# Fitting an antibody to the charged helices of ribosomal protein uL29

A surface that mixes charged side chains with leucine, isoleucine and methionine poses a double problem. A binder must cover the nonpolar groups while leaving each nearby charge either in water or with a polar partner. Here that surface belongs to large ribosomal subunit protein uL29 from Buchnera aphidicola, and it consists of helices and an adjoining lysine-rich loop.

Target sequence: MHNITQYDTSKQDLKKKLLELLQEQLNMRLQLASGKLKKTHIMKKIRKEIARIKTVLTDRINNT

Starting antibody Fv: VH: QVELVQSGAEVKKPGESLKISCKGSGYPFAMYWIGWVRQAPGKGLEWMGEIIPFDSDIEYSPSFQGQVTISADKSISTAYLQWSSLKASDTAMYYCARKQTGLKPLDYWGQGTLVTVSS VL: DIALTQPASVSGSPGQSITISCTGTSSDVMEGNILSWYQQHPGKAPKLMIYEYSKRPSGVSNRFSGSKSGNTASLTISGLQAEDEADYYCSSLDIYRAIWVFGGGTKLTVL

This is the structural model for those sequences.
């Protein structure tokens, strides 16, 4: 397995994870708006997960 | 291919310290949670807590808060579980497992590390 | 606080279907489609069989299916085979504390 191939797979995995987190965030916002969700601890955790992925996907220099 | 490989079995005495390890490969290790699960002999599974190695953010089960330390070294793709002073009741199988997100289940598991604590 | 209750054991004969239940202690704890099932053979690590109540990971036989009714999730195994003999655990998230909980486990015996 070449380094380029492994890098592309990791980036695809992170993009897929980001999409899933954004979907989870949307679902939780809908539950909060409907009154089904009463606490926001998990929302904070999801928000932090999204931020970590965005940081890695945009940070090219620090990955060398 | 995602793989989690744990350190070998340990036989210890009460009062001794211990640090066991879980090394991940085949995925972006720092960006996925690593959870720790205990299974006492003949008993069920207990979630102990989890860490995301990127910034070492940790969630502990209330049952294990203050009893163990979860840590990670993302530079070597390794997560750790450690005790400062083992008790006989710490005798159990310990699994590490990966989570895709904070709301997803444990999709890949290590082989387990048997810890035996006896006089 | 969240607890997940499972029967201690279930049994069935080869070729039959069996169902294992997992019941939460309150309606707040099984919301959000966050429930999974794990299979564990003796001496082996658990394996994820079902997530989000009814979804199968790649590589899991379609003989395994999951469903939800009210505060109870169900794992159904059709066409029972000897290799299905194992312990089965449900797991869910306590969304208020962001902690995971396992059910007590169910021993499946294939007669």
């Amino acid at each position: 397995m070449h380094n380029i191939t492994q890098y592309d797979t990791s980036k695809q995995d992170l993009k897929k994870k980001l999409l899933e987190l954004l979907q989870e965030q949307l679902n939780m916002r809908l539950q909060l708006a409907s009154g089904k969700l009463k606490k926001t601890h998990i929302m904070k955790k999801i928000r932090k997960e999204i931020a970590r992925i965005k940081t890695v996907l945009t940070d090219r220099i620090n990955n060398t | 291919q995602v793989e989690l490989v744990q350190s070998g079995a340990e036989v210890k005495k009460p009062g001794e310290s211990l640090k066991i390890s879980c090394k991940g490969s085949g995925y972006p290790f720092a960006m996925y949670w690593i959870g720790w699960v205990r299974q006492a002999p003949g008993k069920g599974l207990e979630w102990m807590g989890e860490i995301i190695p990127f910034d070492s953010d940790i969630e502990y089960s209330p049952s294990f808060q203050g009893q163990v330390t979860i840590s990670a070294d993302k530079s070597i793709s390794t997560a750790y579980l450690q005790w400062s002073s083992l008790k006989a009741s710490d005798t159990a199988m310990y699994y590490c497992a990966r989570k895709q997100t904070g709301l997803k289940p444990l999709d890949y598991w290590g082989q387990g590390t048997l810890v035996t604590v006896s006089s | 606080d969240i607890a997940l209750t499972q029967p201690a054991s279930v049994s069935g004969s080869p070729g039959q279907s069996i169902t294992i239940s997992c019941t939460g202690t309150s309606s707040d704890v099984m919301e959000g489609n966050i429930l999974s099932w794990y299979q564990q053979h003796p001496g082996k690590a658990p394996k994820l069989m079902i997530y989000e109540y009814s979804k199968r990971p790649s590589g899991v036989s379609n003989r395994f299916s999951g469903s939800k009714s009210g505060n109870t999730a169900s794992l159904t195994i059709s066409g029972l085979q000897a290799e299905d003999e194992a312990d089965y655990y449900c797991s869910s998230l306590d969304i208020y504390r962001a902690i995971w909980v396992f059910g007590g486990g169910t021993k499946l015996t294939v007669l």

All structures and binding outcomes described here are computed, with no affinity measurements behind them. Antibody residues carry H: for the heavy chain or L: for the light chain, while target residues have no prefix. Numbering runs sequentially along each chain.

In the starting model, acidic side chains of CDR-H2 pair with K45, K48 and R52. CDR-H1 covers L14, I53 and V56, CDR-H3 lies against L21, E24 and M28, and CDR-L3 reaches the loop around L37. Each mutant is compared with the incumbent, the best design so far.

## 1. H:G102N

Replacing this CDR-H3 glycine with asparagine is predicted to be neutral. Glycine hydrogen-bonds to E49 through its backbone. Asparagine also bonds to E49, rests against K45 and bonds to that lysine's backbone, while H:E59 gains a salt bridge to K45. Light-chain contacts with H41 and I42 disappear, perhaps cancelling the gains. The starting design remains the incumbent.

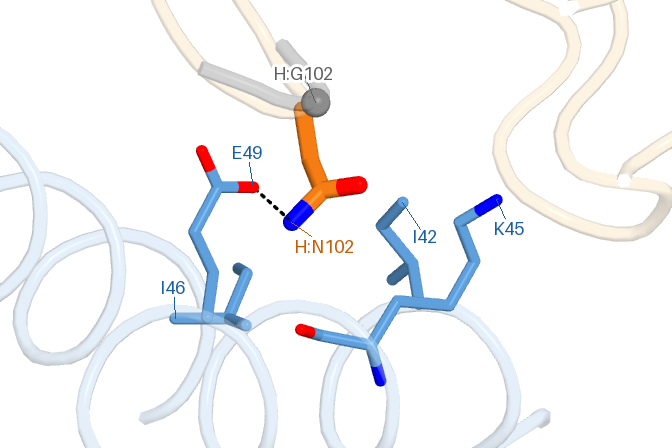
H:G102N beside I42, K45, I46 and E49, with the old side chain in gray, the new one in orange and target residues in blue. Dashes in these pictures mark polar contacts in a single prediction; some don't hold up in repeat predictions, and the text doesn't count them.

## 2. H:T101I

Isoleucine at the neighboring position is predicted to diminish binding. Threonine touches L21 and hydrogen-bonds to E24, whereas isoleucine meets E49, R52 and I53 in a shifted pose. Despite some new contacts elsewhere, CDR-H1 loses its hold on S10 and L14. The larger, nonpolar side chain seems not to fit the original arrangement, and threonine stays.

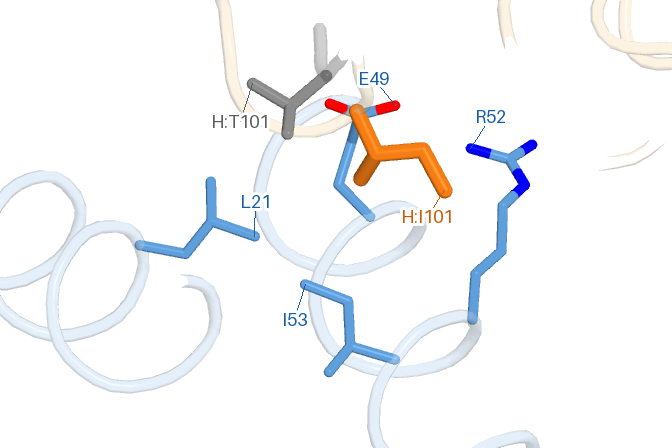
H:T101I with L21, E49, R52 and I53, the old binder superimposed on the new pose.

## 3. H:T101S

Serine in the same place leaves predicted binding about the same. It keeps the contact with L21 but drops the hydrogen bond to E24, and L:I95 gains a backbone hydrogen bond with I42. Threonine's bond to E24 thus appears dispensable, so its loss alone is unlikely to explain the isoleucine result. The incumbent is unchanged.

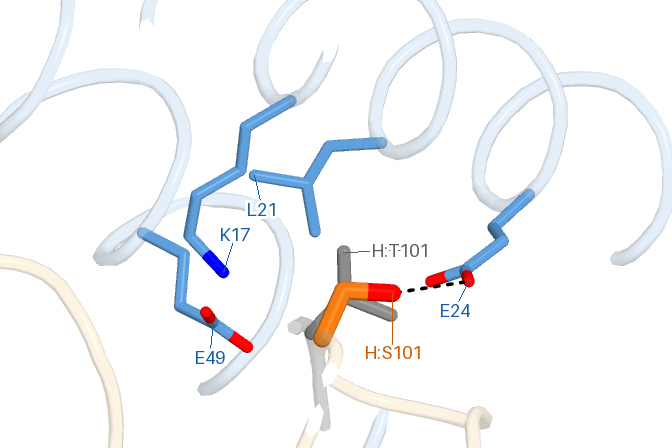
H:T101S among K17, L21, E24 and E49.

## 4. H:P28L

Swapping this CDR-H1 proline for leucine is predicted to boost binding. Both residues lie against S10 and L14, so the contacts do not explain the gain. Leucine may fit the nonpolar surface more closely, or removing the proline ring may relax the backbone. This mutant becomes the incumbent.

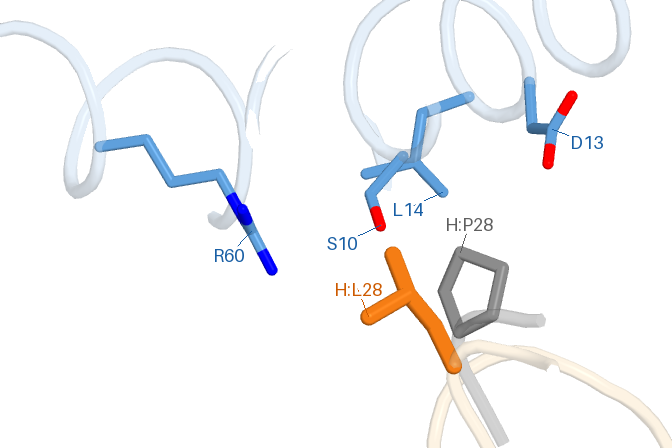
H:P28L near S10, D13, L14 and R60.

## 5. L:I95L

In CDR-L3, exchanging isoleucine for its isomer leucine is predicted to be neutral. The incumbent's isoleucine touches L37 and T40, while leucine touches M28 instead. Moving the branch point apparently trades one small patch of contact for another of similar worth. The swap is not kept.

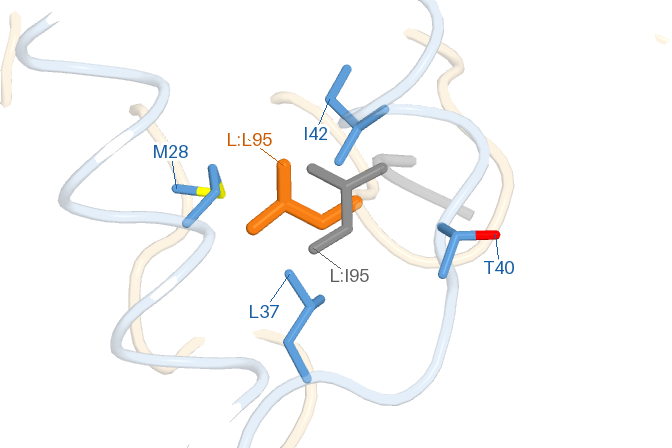
L:I95L with M28, L37, T40 and I42.

## 6. L:I95Y

Tyrosine at this position also has little effect on predicted binding. It gives up T40 but spans M28, L37 and I42, and L:A98 gains a contact with I42. Touching more of the target does not necessarily improve a design. Isoleucine is retained.

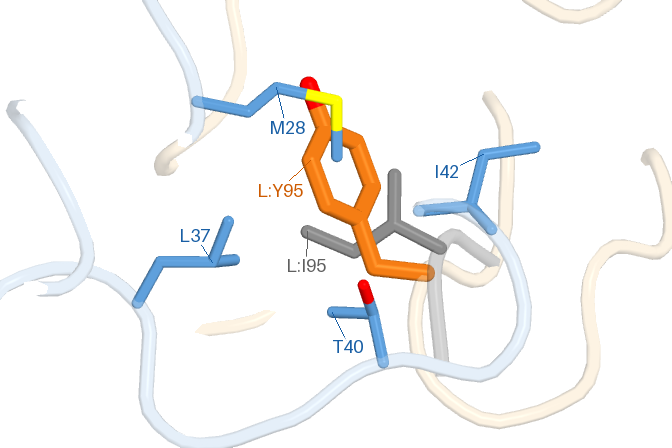
L:I95Y alongside M28, L37, T40 and I42.

## 7. H:G102V

Valine in place of the CDR-H3 glycine is predicted to be beneficial. The backbone hydrogen bond to E49 gives way to packing against I42, K45, I46 and E49. Nearby, the backbone of H:L103 gains a hydrogen bond to E24, while H:W33 loses its packing against E49.

Valine probably fills a space lined by the isoleucines and the hydrocarbon stems of the charged residues. Asparagine brought no predicted gain here, which suggests that nonpolar character or shape matters beyond added volume. The swap joins H:P28L in the incumbent.

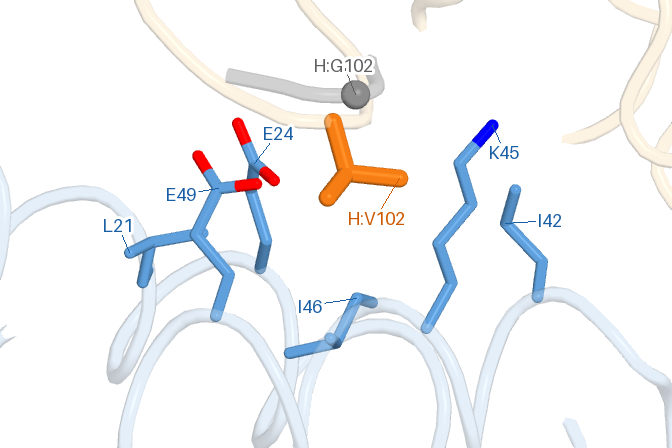
H:G102V amid L21, E24, I42, K45, I46 and E49.

## 8. L:Y96D

Changing this CDR-L3 tyrosine to aspartate is predicted to boost binding. Tyrosine leans on L37, K38 and T40. Aspartate sits against K38 and K39 and hydrogen-bonds to their backbone. Elsewhere, L:D28 forms a salt bridge with K38, H:E59 settles against H41, and the backbone of H:V102 bonds to E24.

Loops often expose backbone NH groups that a helix would satisfy internally, and a carboxylate is a good acceptor for them. That may underlie the gain, together with a charge suited to the lysine-rich surroundings. This swap is carried forward with the previous two.

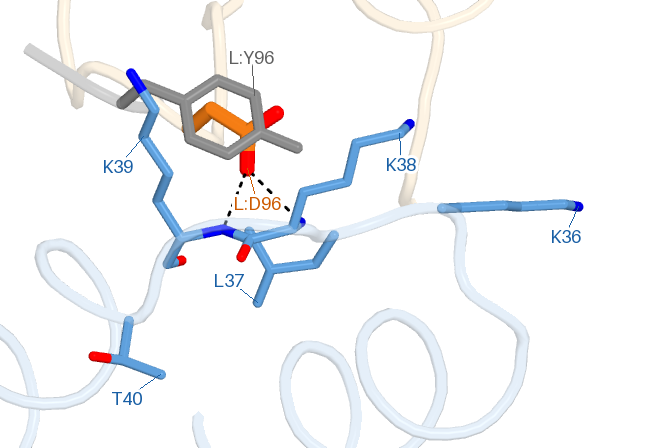
L:Y96D at the target loop from K36 to T40.

## 9. L:I95T

Threonine at L:95 is predicted to be neutral. In the present incumbent, isoleucine reaches M28, L37 and I42. Threonine keeps only M28, and L:L93 also parts from I42. Since neither enlarging nor shrinking this side chain changes the outcome, its packing probably contributes little. The incumbent stands.

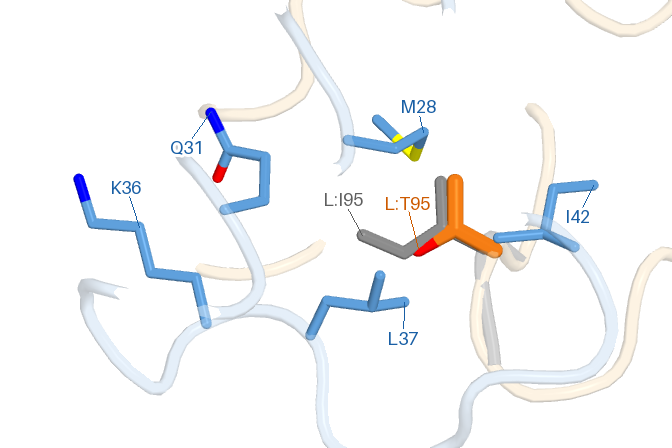
L:I95T with M28, Q31, K36, L37 and I42.

## 10. H:M31V

Shortening this CDR-H1 methionine to valine neither boosts nor diminishes predicted binding. Methionine stretches across L14, R52, I53 and V56, of which valine touches only I53, but the backbone hydrogen bond to K17 survives. H:L28 loses S10, while H:F54 picks up T55, which may partly compensate. Methionine stays.

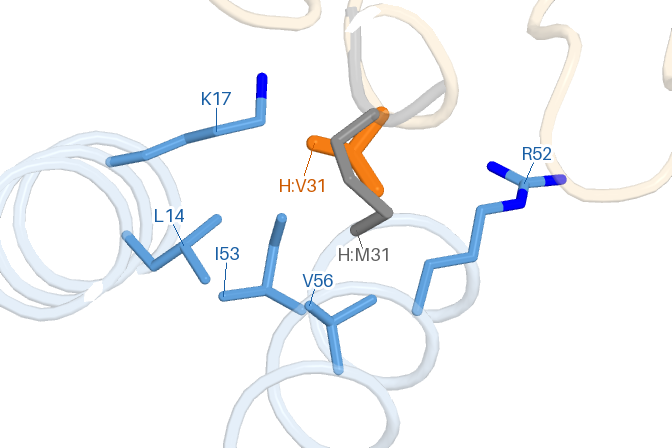
H:M31V facing L14, K17, R52, I53 and V56.

## 11. L:E31Y

A glutamate-to-tyrosine swap in CDR-L1 is predicted to be neutral. Glutamate lies along K36 and forms a salt bridge with it, and tyrosine preserves only the packing. A salt bridge often barely repays the cost of removing water from its charges, which may be the case here. The swap is set aside.

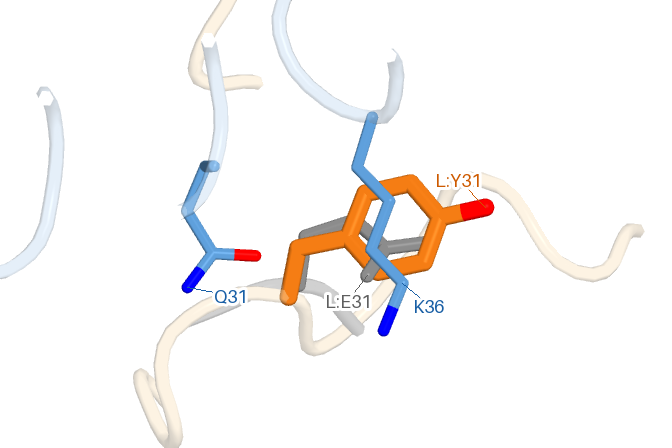
L:E31Y next to Q31 and K36.

## 12. H:D55E

Lengthening this CDR-H2 aspartate to glutamate leaves predicted binding essentially unchanged. Either acid rests against R52 and forms a salt bridge with it. The flexible arginine can presumably accommodate the extra methylene group. The incumbent keeps aspartate.

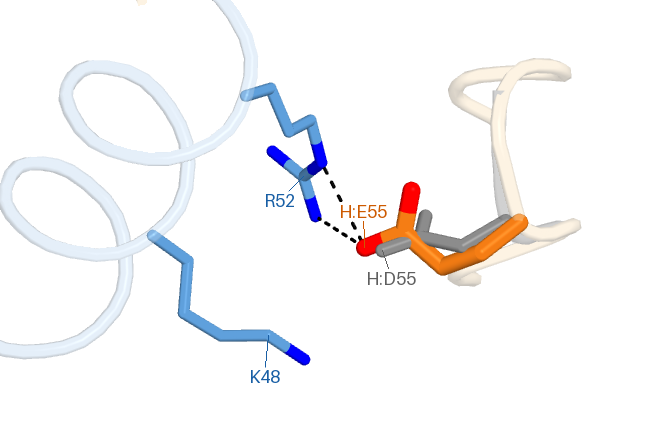
H:D55E with K48 and R52.

## 13. H:T101W

Tryptophan at H:101 is predicted to be deleterious. Where threonine touches L21 and bonds to E24, the indole spreads over K17, E20, L21, E24 and E49 without that bond. H:F54 and L:A98 gain contacts, but K45 loses both its packing with H:W33 and its salt bridge with H:E50, and H:E59 no longer rests against H41.

With serine tolerated and isoleucine disfavored, the likeliest reading is that bulk here disturbs the fit elsewhere. Threonine is retained.

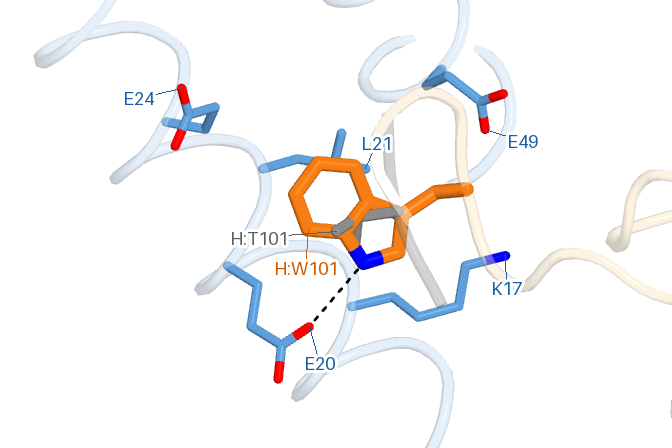
H:T101W among K17, E20, L21, E24 and E49.

## 14. H:M31I

The prediction for isoleucine at H:31 is neutral. It retains methionine's contacts with L14 and I53 and the backbone bond to K17, and trades R52 and V56 for packing against K17. H:Y32 loses K17 and H:W33 loses its hydrogen bond to E49, while H:F54 and L:A98 gain T55 and I42, respectively. As with valine, methionine's long reach seems unnecessary, but the swap earns no place in the incumbent.

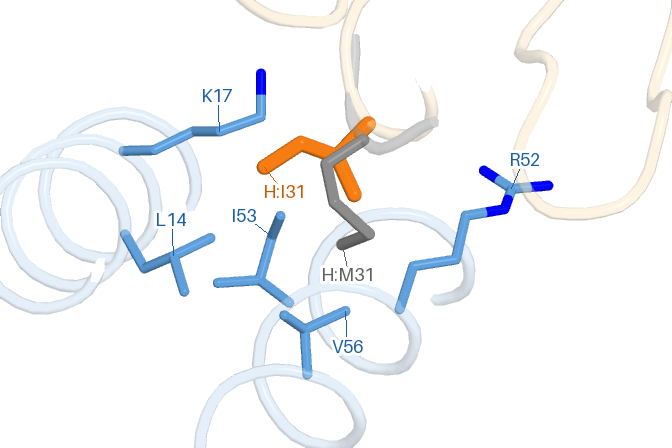
H:M31I beside L14, K17, R52, I53 and V56.

## 15. H:Y32D

Replacing this CDR-H1 tyrosine with aspartate is predicted to be neutral. Aromatic packing against K17 becomes a salt bridge to the same lysine. Meanwhile, H:W33 loses its hydrogen bond to E49 and H:Q100 loses contact with E20, possibly offsetting the new charge pair. Tyrosine stays.

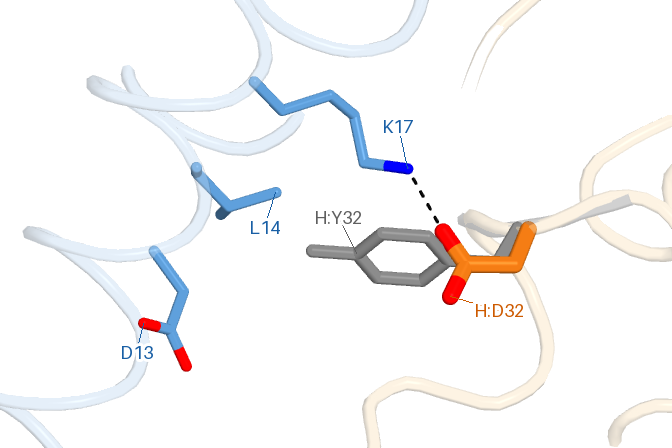
H:Y32D near D13, L14 and K17.

## What this target wants from a binder

The best design is mutant 8, H:P28L/H:G102V/L:Y96D. It is predicted to bind far better than the start, and its interface is modelled with confidence.

Its sequence: VH: QVELVQSGAEVKKPGESLKISCKGSGYLFAMYWIGWVRQAPGKGLEWMGEIIPFDSDIEYSPSFQGQVTISADKSISTAYLQWSSLKASDTAMYYCARKQTVLKPLDYWGQGTLVTVSS VL: DIALTQPASVSGSPGQSITISCTGTSSDVMEGNILSWYQQHPGKAPKLMIYEYSKRPSGVSNRFSGSKSGNTASLTISGLQAEDEADYYCSSLDIDRAIWVFGGGTKLTVL

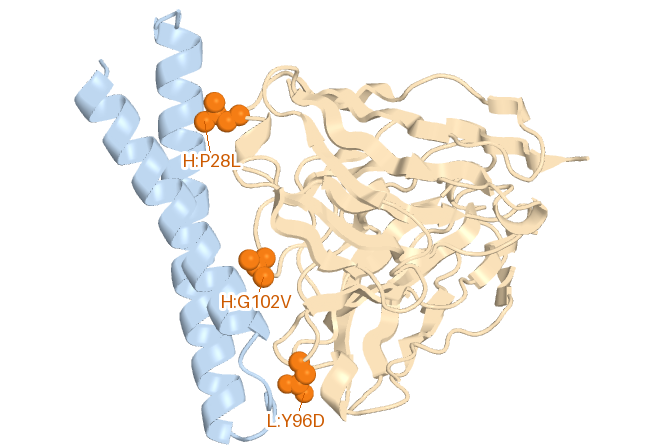
The whole complex, with the target in pale blue, the binder in pale orange and the side chains of H:P28L/H:G102V/L:Y96D as orange spheres.

The predictions favor leucine at H:28 against S10 and L14, a compact nonpolar side chain such as valine at H:102 against I42 and I46, and aspartate at L:96 to accept hydrogen bonds from the backbone of K38 and K39.

Around these positions, the modelled interface pairs charges: H:E50 and H:E59 with K45, H:D55 with R52, H:D57 with K48 and R52, and H:K104 with E24. H:W33, H:F54 and H:L103 supply packing. Apart from the conservative H:D55E, these residues are never swapped, so their importance is inferred from the structure.

The predictions tolerate other aliphatic residues at H:31, varied side chains at L:95, and either an acid or tyrosine at L:31 and H:32. They favor keeping H:101 small, as threonine or serine, and avoiding bulky hydrophobic residues there, whose new contacts come with losses elsewhere in the interface.